# A nanobody against a bacterial Activator of Hsp90 ATPase 1 family protein

A tryptophan sits on a helix of the target, a bacterial Activator of Hsp90 ATPase 1 family protein, at a site rich in aromatic side chains. Facing it is a nanobody of 118 residues.

The target sequence, possibly a single domain of the protein: MIIHQEALIDASPADVYEVLTDGQKFAAATGMPARLGDREGETFSIFDGRVEGRQVELVRGERIVQAWRFGAAHPSCWDAGVYSVVRFTLAAQEGGTRFVIDHTGVPAEWLEHISGGYPTFYQQPLERYFAALARS

The starting nanobody: EVQLQESGGGLVQAGGSLRLSCAASGSISRFFVMGWYRQAPGKQREVVAVILSGGSTKYVDSVKGRFTISRDNAKNTVYLQMNSLKPEDTAVYYCNVLLHWFKEVEEWGKGTLVTVSS

Backbone model:
Amino acid sequence: MIIHQEALIDASPADVYEVLTDGQKFAAATGMPARLGDREGETFSIFDGRVEGRQVELVRGERIVQAWRFGAAHPSCWDAGVYSVVRFTLAAQEGGTRFVIDHTGVPAEWLEHISGGYPTFYQQPLERYFAALARS
Amino acid sequence: EVQLQESGGGLVQAGGSLRLSCAASGSISRFFVMGWYRQAPGKQREVVAVILSGGSTKYVDSVKGRFTISRDNAKNTVYLQMNSLKPEDTAVYYCNVLLHWFKEVEEWGKGTLVTVSS
Repeated sequence: MIIHQEALIDASPADVYEVLTDGQKFAAATGMPARLGDREGETFSIFDGRVEGRQVELVRGERIVQAWRFGAAHPSCWDAGVYSVVRFTLAAQEGGTRFVIDHTGVPAEWLEHISGGYPTFYQQPLERYFAALARS
Repeated sequence: EVQLQESGGGLVQAGGSLRLSCAASGSISRFFVMGWYRQAPGKQREVVAVILSGGSTKYVDSVKGRFTISRDNAKNTVYLQMNSLKPEDTAVYYCNVLLHWFKEVEEWGKGTLVTVSS
């Protein structure tokens, strides 16, 4: 069972990568506290603890792979040891970034719910973040 | 906007039972996650039980085997059957629903008081 979504972000792949791997930038984009870095094997906690995981593979400006779950602050957090895998792929396209989300291993009951949230929690925050920088 | 109305609380002796109801109404007509929470005097509000639209449930350990959450999707109503009640279950009980991935409705209901006497 696979979630696949794509969006165009009006920023370079390097800049999109930095927002997705820097806790202060991620928190600024999403409006919620985040602990997140760019070191493979490092745990993260984003959306004020509602999503947790571990950075699995990091290729600067190109790819981010995470073990990902609804975490302890989520009212229906996943059982201990239950993770899904998300891969963000970033590719230069027409002066911006083709942002690709591939999310696998999601428990079947959660598939539609998680898929439906990506525009709100990733795509739109990224767009707003870079639009605000362009005006500054 | 979503409005939440809890009912069914009351005074009951230890070992007794109560059934709580909560109707969710407003501009959004379907919710993936519905849940019950409680707040005992001097404590923070805690999750008691949640139920997904497909029927999967999760309970805090202290109520497992005694409480049962259920829902009526057509009525946007969530229920909590509370059996074998203990004085420690005394609290104001609230329902809520999740908007999107994890956002609770900001305007909680008034709740319904459950008092369990020894």

Numbering runs sequentially along each chain, without an antibody numbering scheme. The tryptophan is the target's W110, part of a helical stretch that includes E109, H113 and F121. Target strands add R50, W68 and F70, and loops supply M32, F47 and the run from H74 to C77.

Every structure and binding effect described here is computed, and none is measured. At each step, a script makes one mutation in the incumbent, the best design so far.

## The CDR3 loop

What happens with H100->G? The binder's histidine rests against the target's F121, and its backbone hydrogen-bonds to the target's H113. The mutant comes out ahead in the prediction and becomes the incumbent. Glycine keeps the backbone bond but gives up F121, and the binder's W101 loses its own backbone bond to H113. Lost contacts do not explain a gain; perhaps the histidine ring fits awkwardly here.

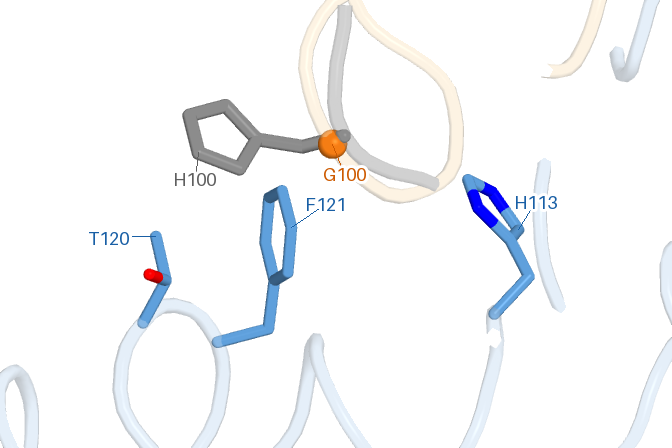
H100->G beside the target's H113, T120 and F121, with the old side chain gray, the new one orange and target residues blue. The close-ups each come from a single predicted structure, whose polar contacts are dashed; the text counts only contacts that most of the models share.

How does F102->M fare, when the binder's phenylalanine lies among the target's M32, F47, R50, H74 and F121? The prediction puts it behind. Methionine adds a backbone hydrogen bond to R50 but no longer reaches M32 or H74. A slim, flexible chain probably fills this space less well than a flat ring.

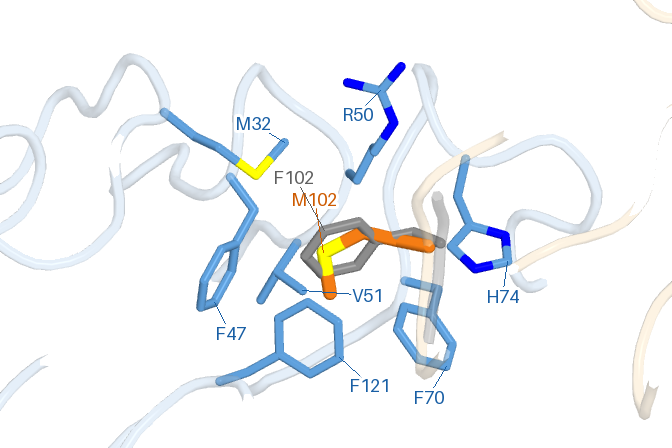
F102->M among the target's M32, F47, R50, H74 and F121.

In the incumbent, the binder's E104 forms a salt bridge with the target's R50. What follows from E104->W? It comes out far behind, and the model finds no reliable arrangement for the complex. There are no new contacts to interpret, but losing the negative charge beside arginine, adding a bulky ring, or both could be responsible.

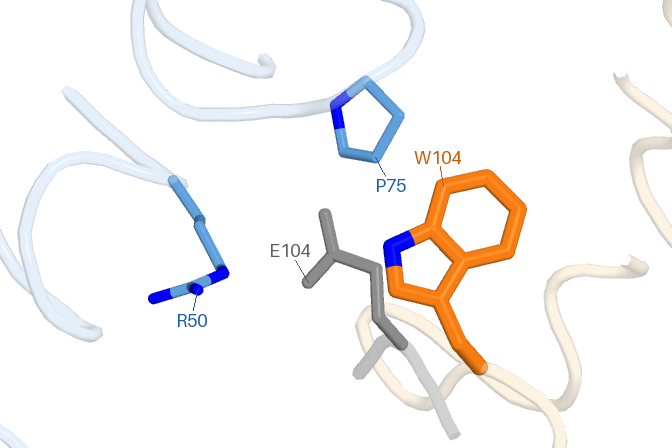
E104->W near the target's R50 and P75.

## CDR2 and the target's W110

The binder's L52 leans on the target's E109 and W110. What does L52->N do? This mutant falls far behind in the prediction. Asparagine only grazes those two residues, and its short, polar side chain is likely a poor replacement for leucine's hydrocarbon against a tryptophan.

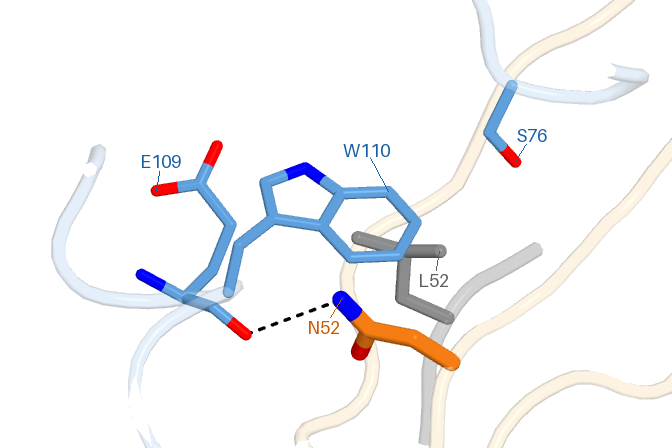
L52->N with the target's S76, E109 and W110.

## The aromatic pocket and its rim

Where does W101->V lead? The binder's tryptophan nestles among the target's W68, F70, H113, I114, G117, Y118, F121 and Y122. It also hydrogen-bonds to the backbone of H113 and I114, while its own backbone bonds to H74. Valine comes out far behind in the prediction. It retains only F70, H113, F121 and the H74 bond. Elsewhere, the binder's F102 trades the target's M32 for V51 and F70, and the binder's S56 loses its hydrogen bond to the target's E109. Valine seems too small for the pocket, and its side chain cannot donate a hydrogen bond.

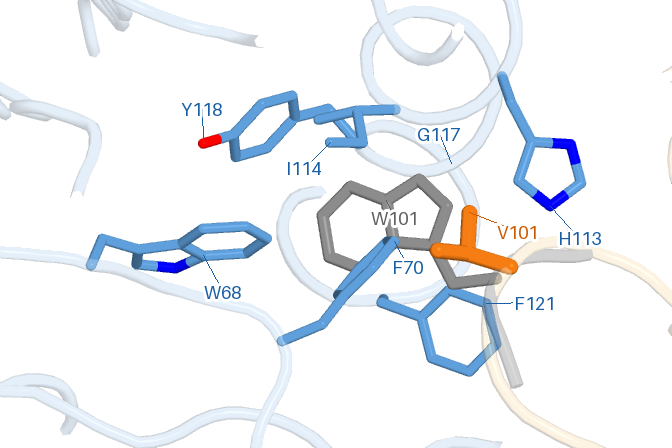
W101->V among the target's W68, F70, H113, I114, Y118 and F121.

And L98->D, where the binder's leucine touches the target's P75? The prediction leaves it far behind the incumbent. Aspartate lets go of P75 and hydrogen-bonds to the target's H113, and the binder's W101 regains its backbone bond to that histidine. The added bonds apparently cannot repay the lost nonpolar contact and the likely cost of partly burying a charge.

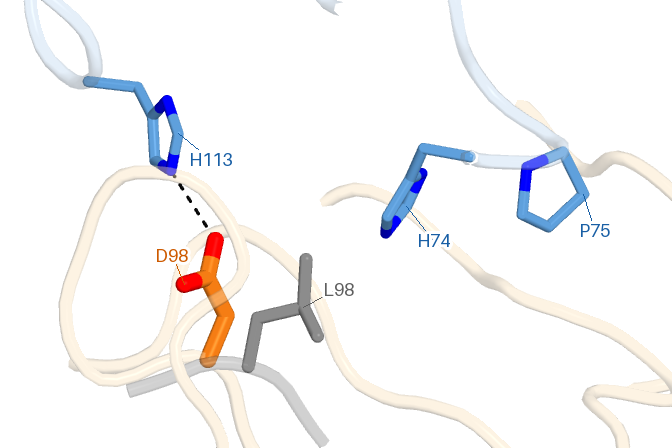
L98->D with the target's H74, P75 and H113.

## CDR1, CDR2 and CDR3 along the helical face

In CDR1, the incumbent's F32 lies against the target's W110 and H113. What comes of F32->W? It lands far behind in the prediction. The larger ring keeps H113 but touches the target's E112 in place of W110, suggesting that it cannot settle where phenylalanine does.

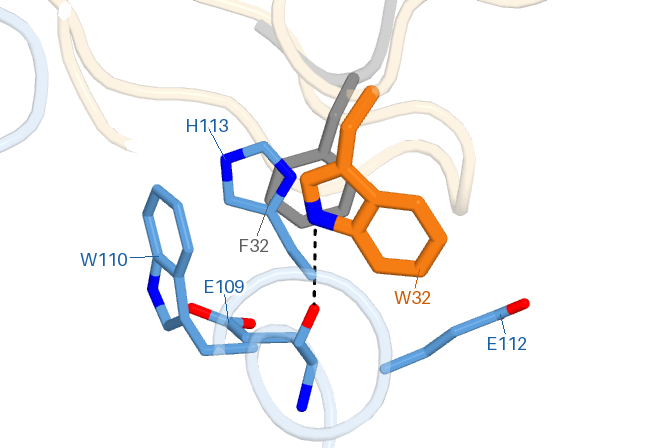
F32->W beside the target's E109, W110, E112 and H113.

What about G100->K, when the binder's glycine offers just a backbone hydrogen bond to the target's H113? Lysine comes out ahead in the prediction, and the new incumbent carries it forward. It gives up that bond but lies against the target's F121, while the binder's W101 recovers its backbone bond to H113. Lysine's flexible hydrocarbon stem may suit F121 while leaving the charge in water. Histidine also touches F121 and glycine does not, so that contact alone cannot explain the order of the three.

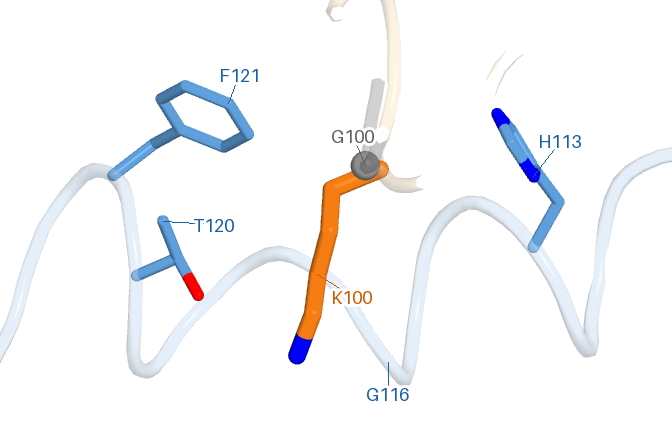
G100->K near the target's H113, G116, T120 and F121.

How does L52->M compare, with the binder's leucine still on the target's E109 and W110? In the prediction it trails the incumbent. Methionine reaches both residues, but the binder's V33 loses touch with W110. Nonpolar character appears to be only part of the requirement, with leucine's branched shape perhaps helping its neighbour sit properly.

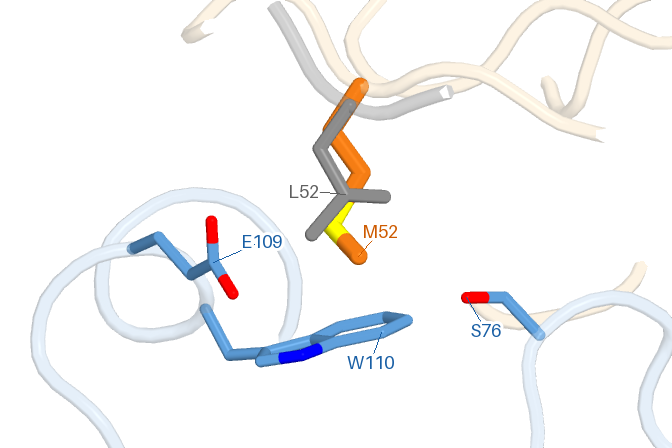
L52->M with the target's S76, E109 and W110.

The binder's F32 now spans the target's E109, W110 and H113. What is the effect of F32->I? It comes out behind in the prediction. Isoleucine holds only H113, although the binder's W101 picks up the target's F47. The shorter, branched side chain probably lacks the reach and flat face needed to meet W110.

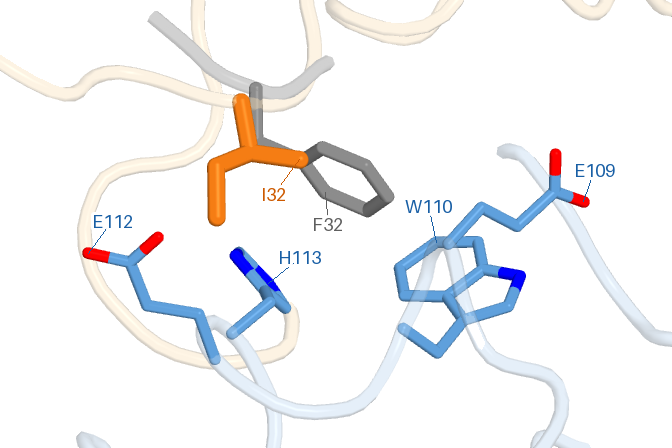
F32->I beside the target's E109, W110, E112 and H113.

## The tip of CDR3

F102->Y adds a hydroxyl to the binder ring that touches the target's M32, F47, R50, H74 and F121. What difference does it make? The design drops far behind in the prediction, with no trustworthy placement on the target. One possibility is that the space has neither room nor a hydrogen-bonding partner for the hydroxyl, but no contacts are available to confirm this.

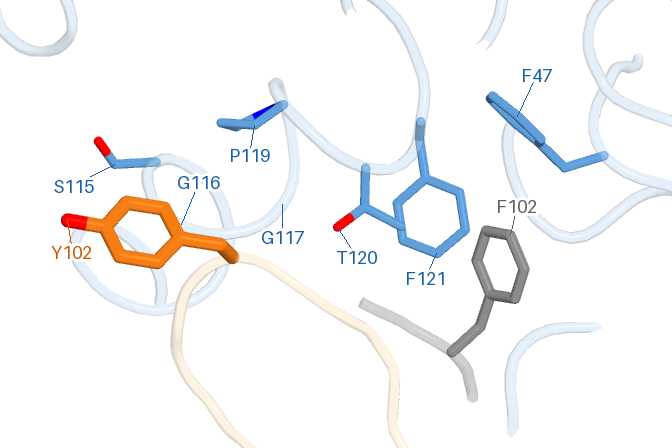
F102->Y laid onto the earlier design's pose, with target residues including F47, G117, T120 and F121.

Next door, the binder's K103 rests on the target's F121. How does K103->P turn out? Far behind is where the prediction places it, and the binding geometry is left uncertain. Proline removes the long side chain, restricts the backbone and has no amide hydrogen, so it may distort the loop that presents the binder's W101 and F102.

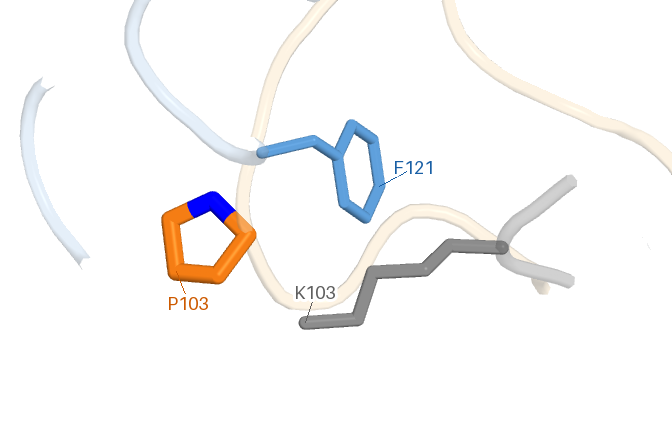
K103->P laid onto the earlier design's pose, beside the target's F121.

What of W101->N, at the binder tryptophan that fills the pocket between the target's W68, F70, Y118, F121 and Y122 and bonds to the helix backbone? It too comes out far behind, with no dependable model of the complex. Asparagine can donate hydrogen bonds, but like valine it is much smaller than tryptophan. Together the two mutants suggest that filling the pocket matters.

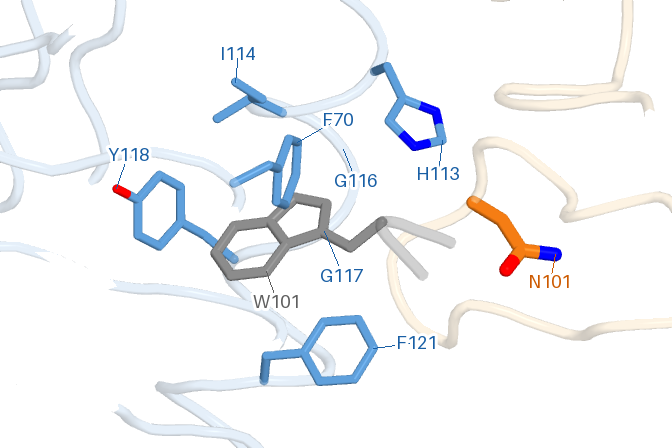
W101->N laid onto the earlier design's pose, among the target's F70, H113, I114, Y118 and F121.

## The phenylalanines of CDR1 and CDR3

What does F32->P bring, in place of the binder ring covering the target's E109, W110 and H113? The mutant finishes far behind in the prediction. As with isoleucine, only H113 remains, and the binder's W101 gains the target's F47. Matching contacts cannot explain the larger setback, which may reflect proline's constraint on the CDR1 backbone. Every replacement tried here loses W110.

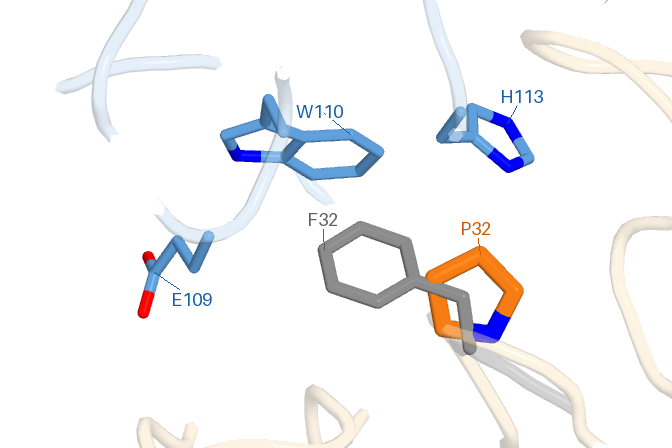
F32->P beside the target's E109, W110 and H113.

How does F102->L do in the space bounded by the target's M32, F47, R50, H74 and F121? It comes out far behind in the prediction. Leucine loses M32 and H74, while gaining the target's F70 and a backbone bond to R50. The binder's K100 and K103 pick up the target's T120 and M32 respectively, and its E104 gains a salt bridge to R50. Farther off, the binder's F32 and S56 lose the target's E109, and its K58 loses the target's C77. Such scattered changes suggest that the nanobody shifts to accommodate the smaller side chain, at a net cost.

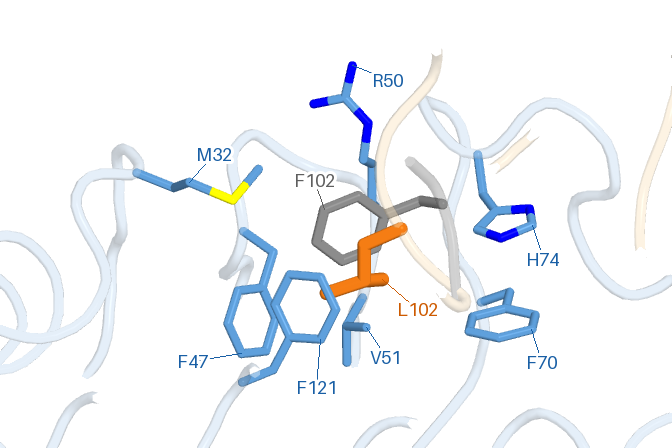
F102->L among the target's M32, F47, R50, F70, H74 and F121.

## What the target wants from a binder

The best design overall differs from the start only by H100->K, reached by way of glycine. It comes out far ahead of the starting nanobody in the prediction, and its interface is modelled with confidence.

Its sequence: EVQLQESGGGLVQAGGSLRLSCAASGSISRFFVMGWYRQAPGKQREVVAVILSGGSTKYVDSVKGRFTISRDNAKNTVYLQMNSLKPEDTAVYYCNVLLKWFKEVEEWGKGTLVTVSS

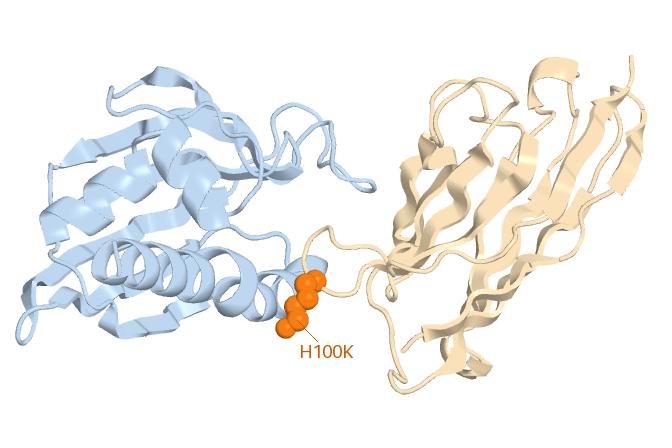
The whole final complex, with the target pale blue, the binder pale orange and the side chain that differs from the start as orange spheres.

The predictions favor a tryptophan at binder position 101, filling the target's aromatic pocket and bonding to its helix backbone, with a phenylalanine at 102 spanning the target's M32, F47 and H74. Around the target's W110, they favor the binder's F32 and L52, and against the target's P75, the binder's nonpolar L98.

At the edge, lysine is the preferred residue of those tried at binder position 100, lying beside K103 on the target's F121. The binder's E104 is worth keeping over tryptophan, although its salt bridge to the target's R50 appears in only some models and is absent from the final one. The binder's V33, V50, S56 and K58 also touch the target, with K58 forming a salt bridge to the target's D79, but none is tested by mutation.

The predictions argue against small residues at binder position 101, polar or charged ones at 52 and 98, and proline at 32 or 103. Even similar side chains fall behind at 32, 52 and 102, so this site appears to ask for the right shape as well as the right chemistry.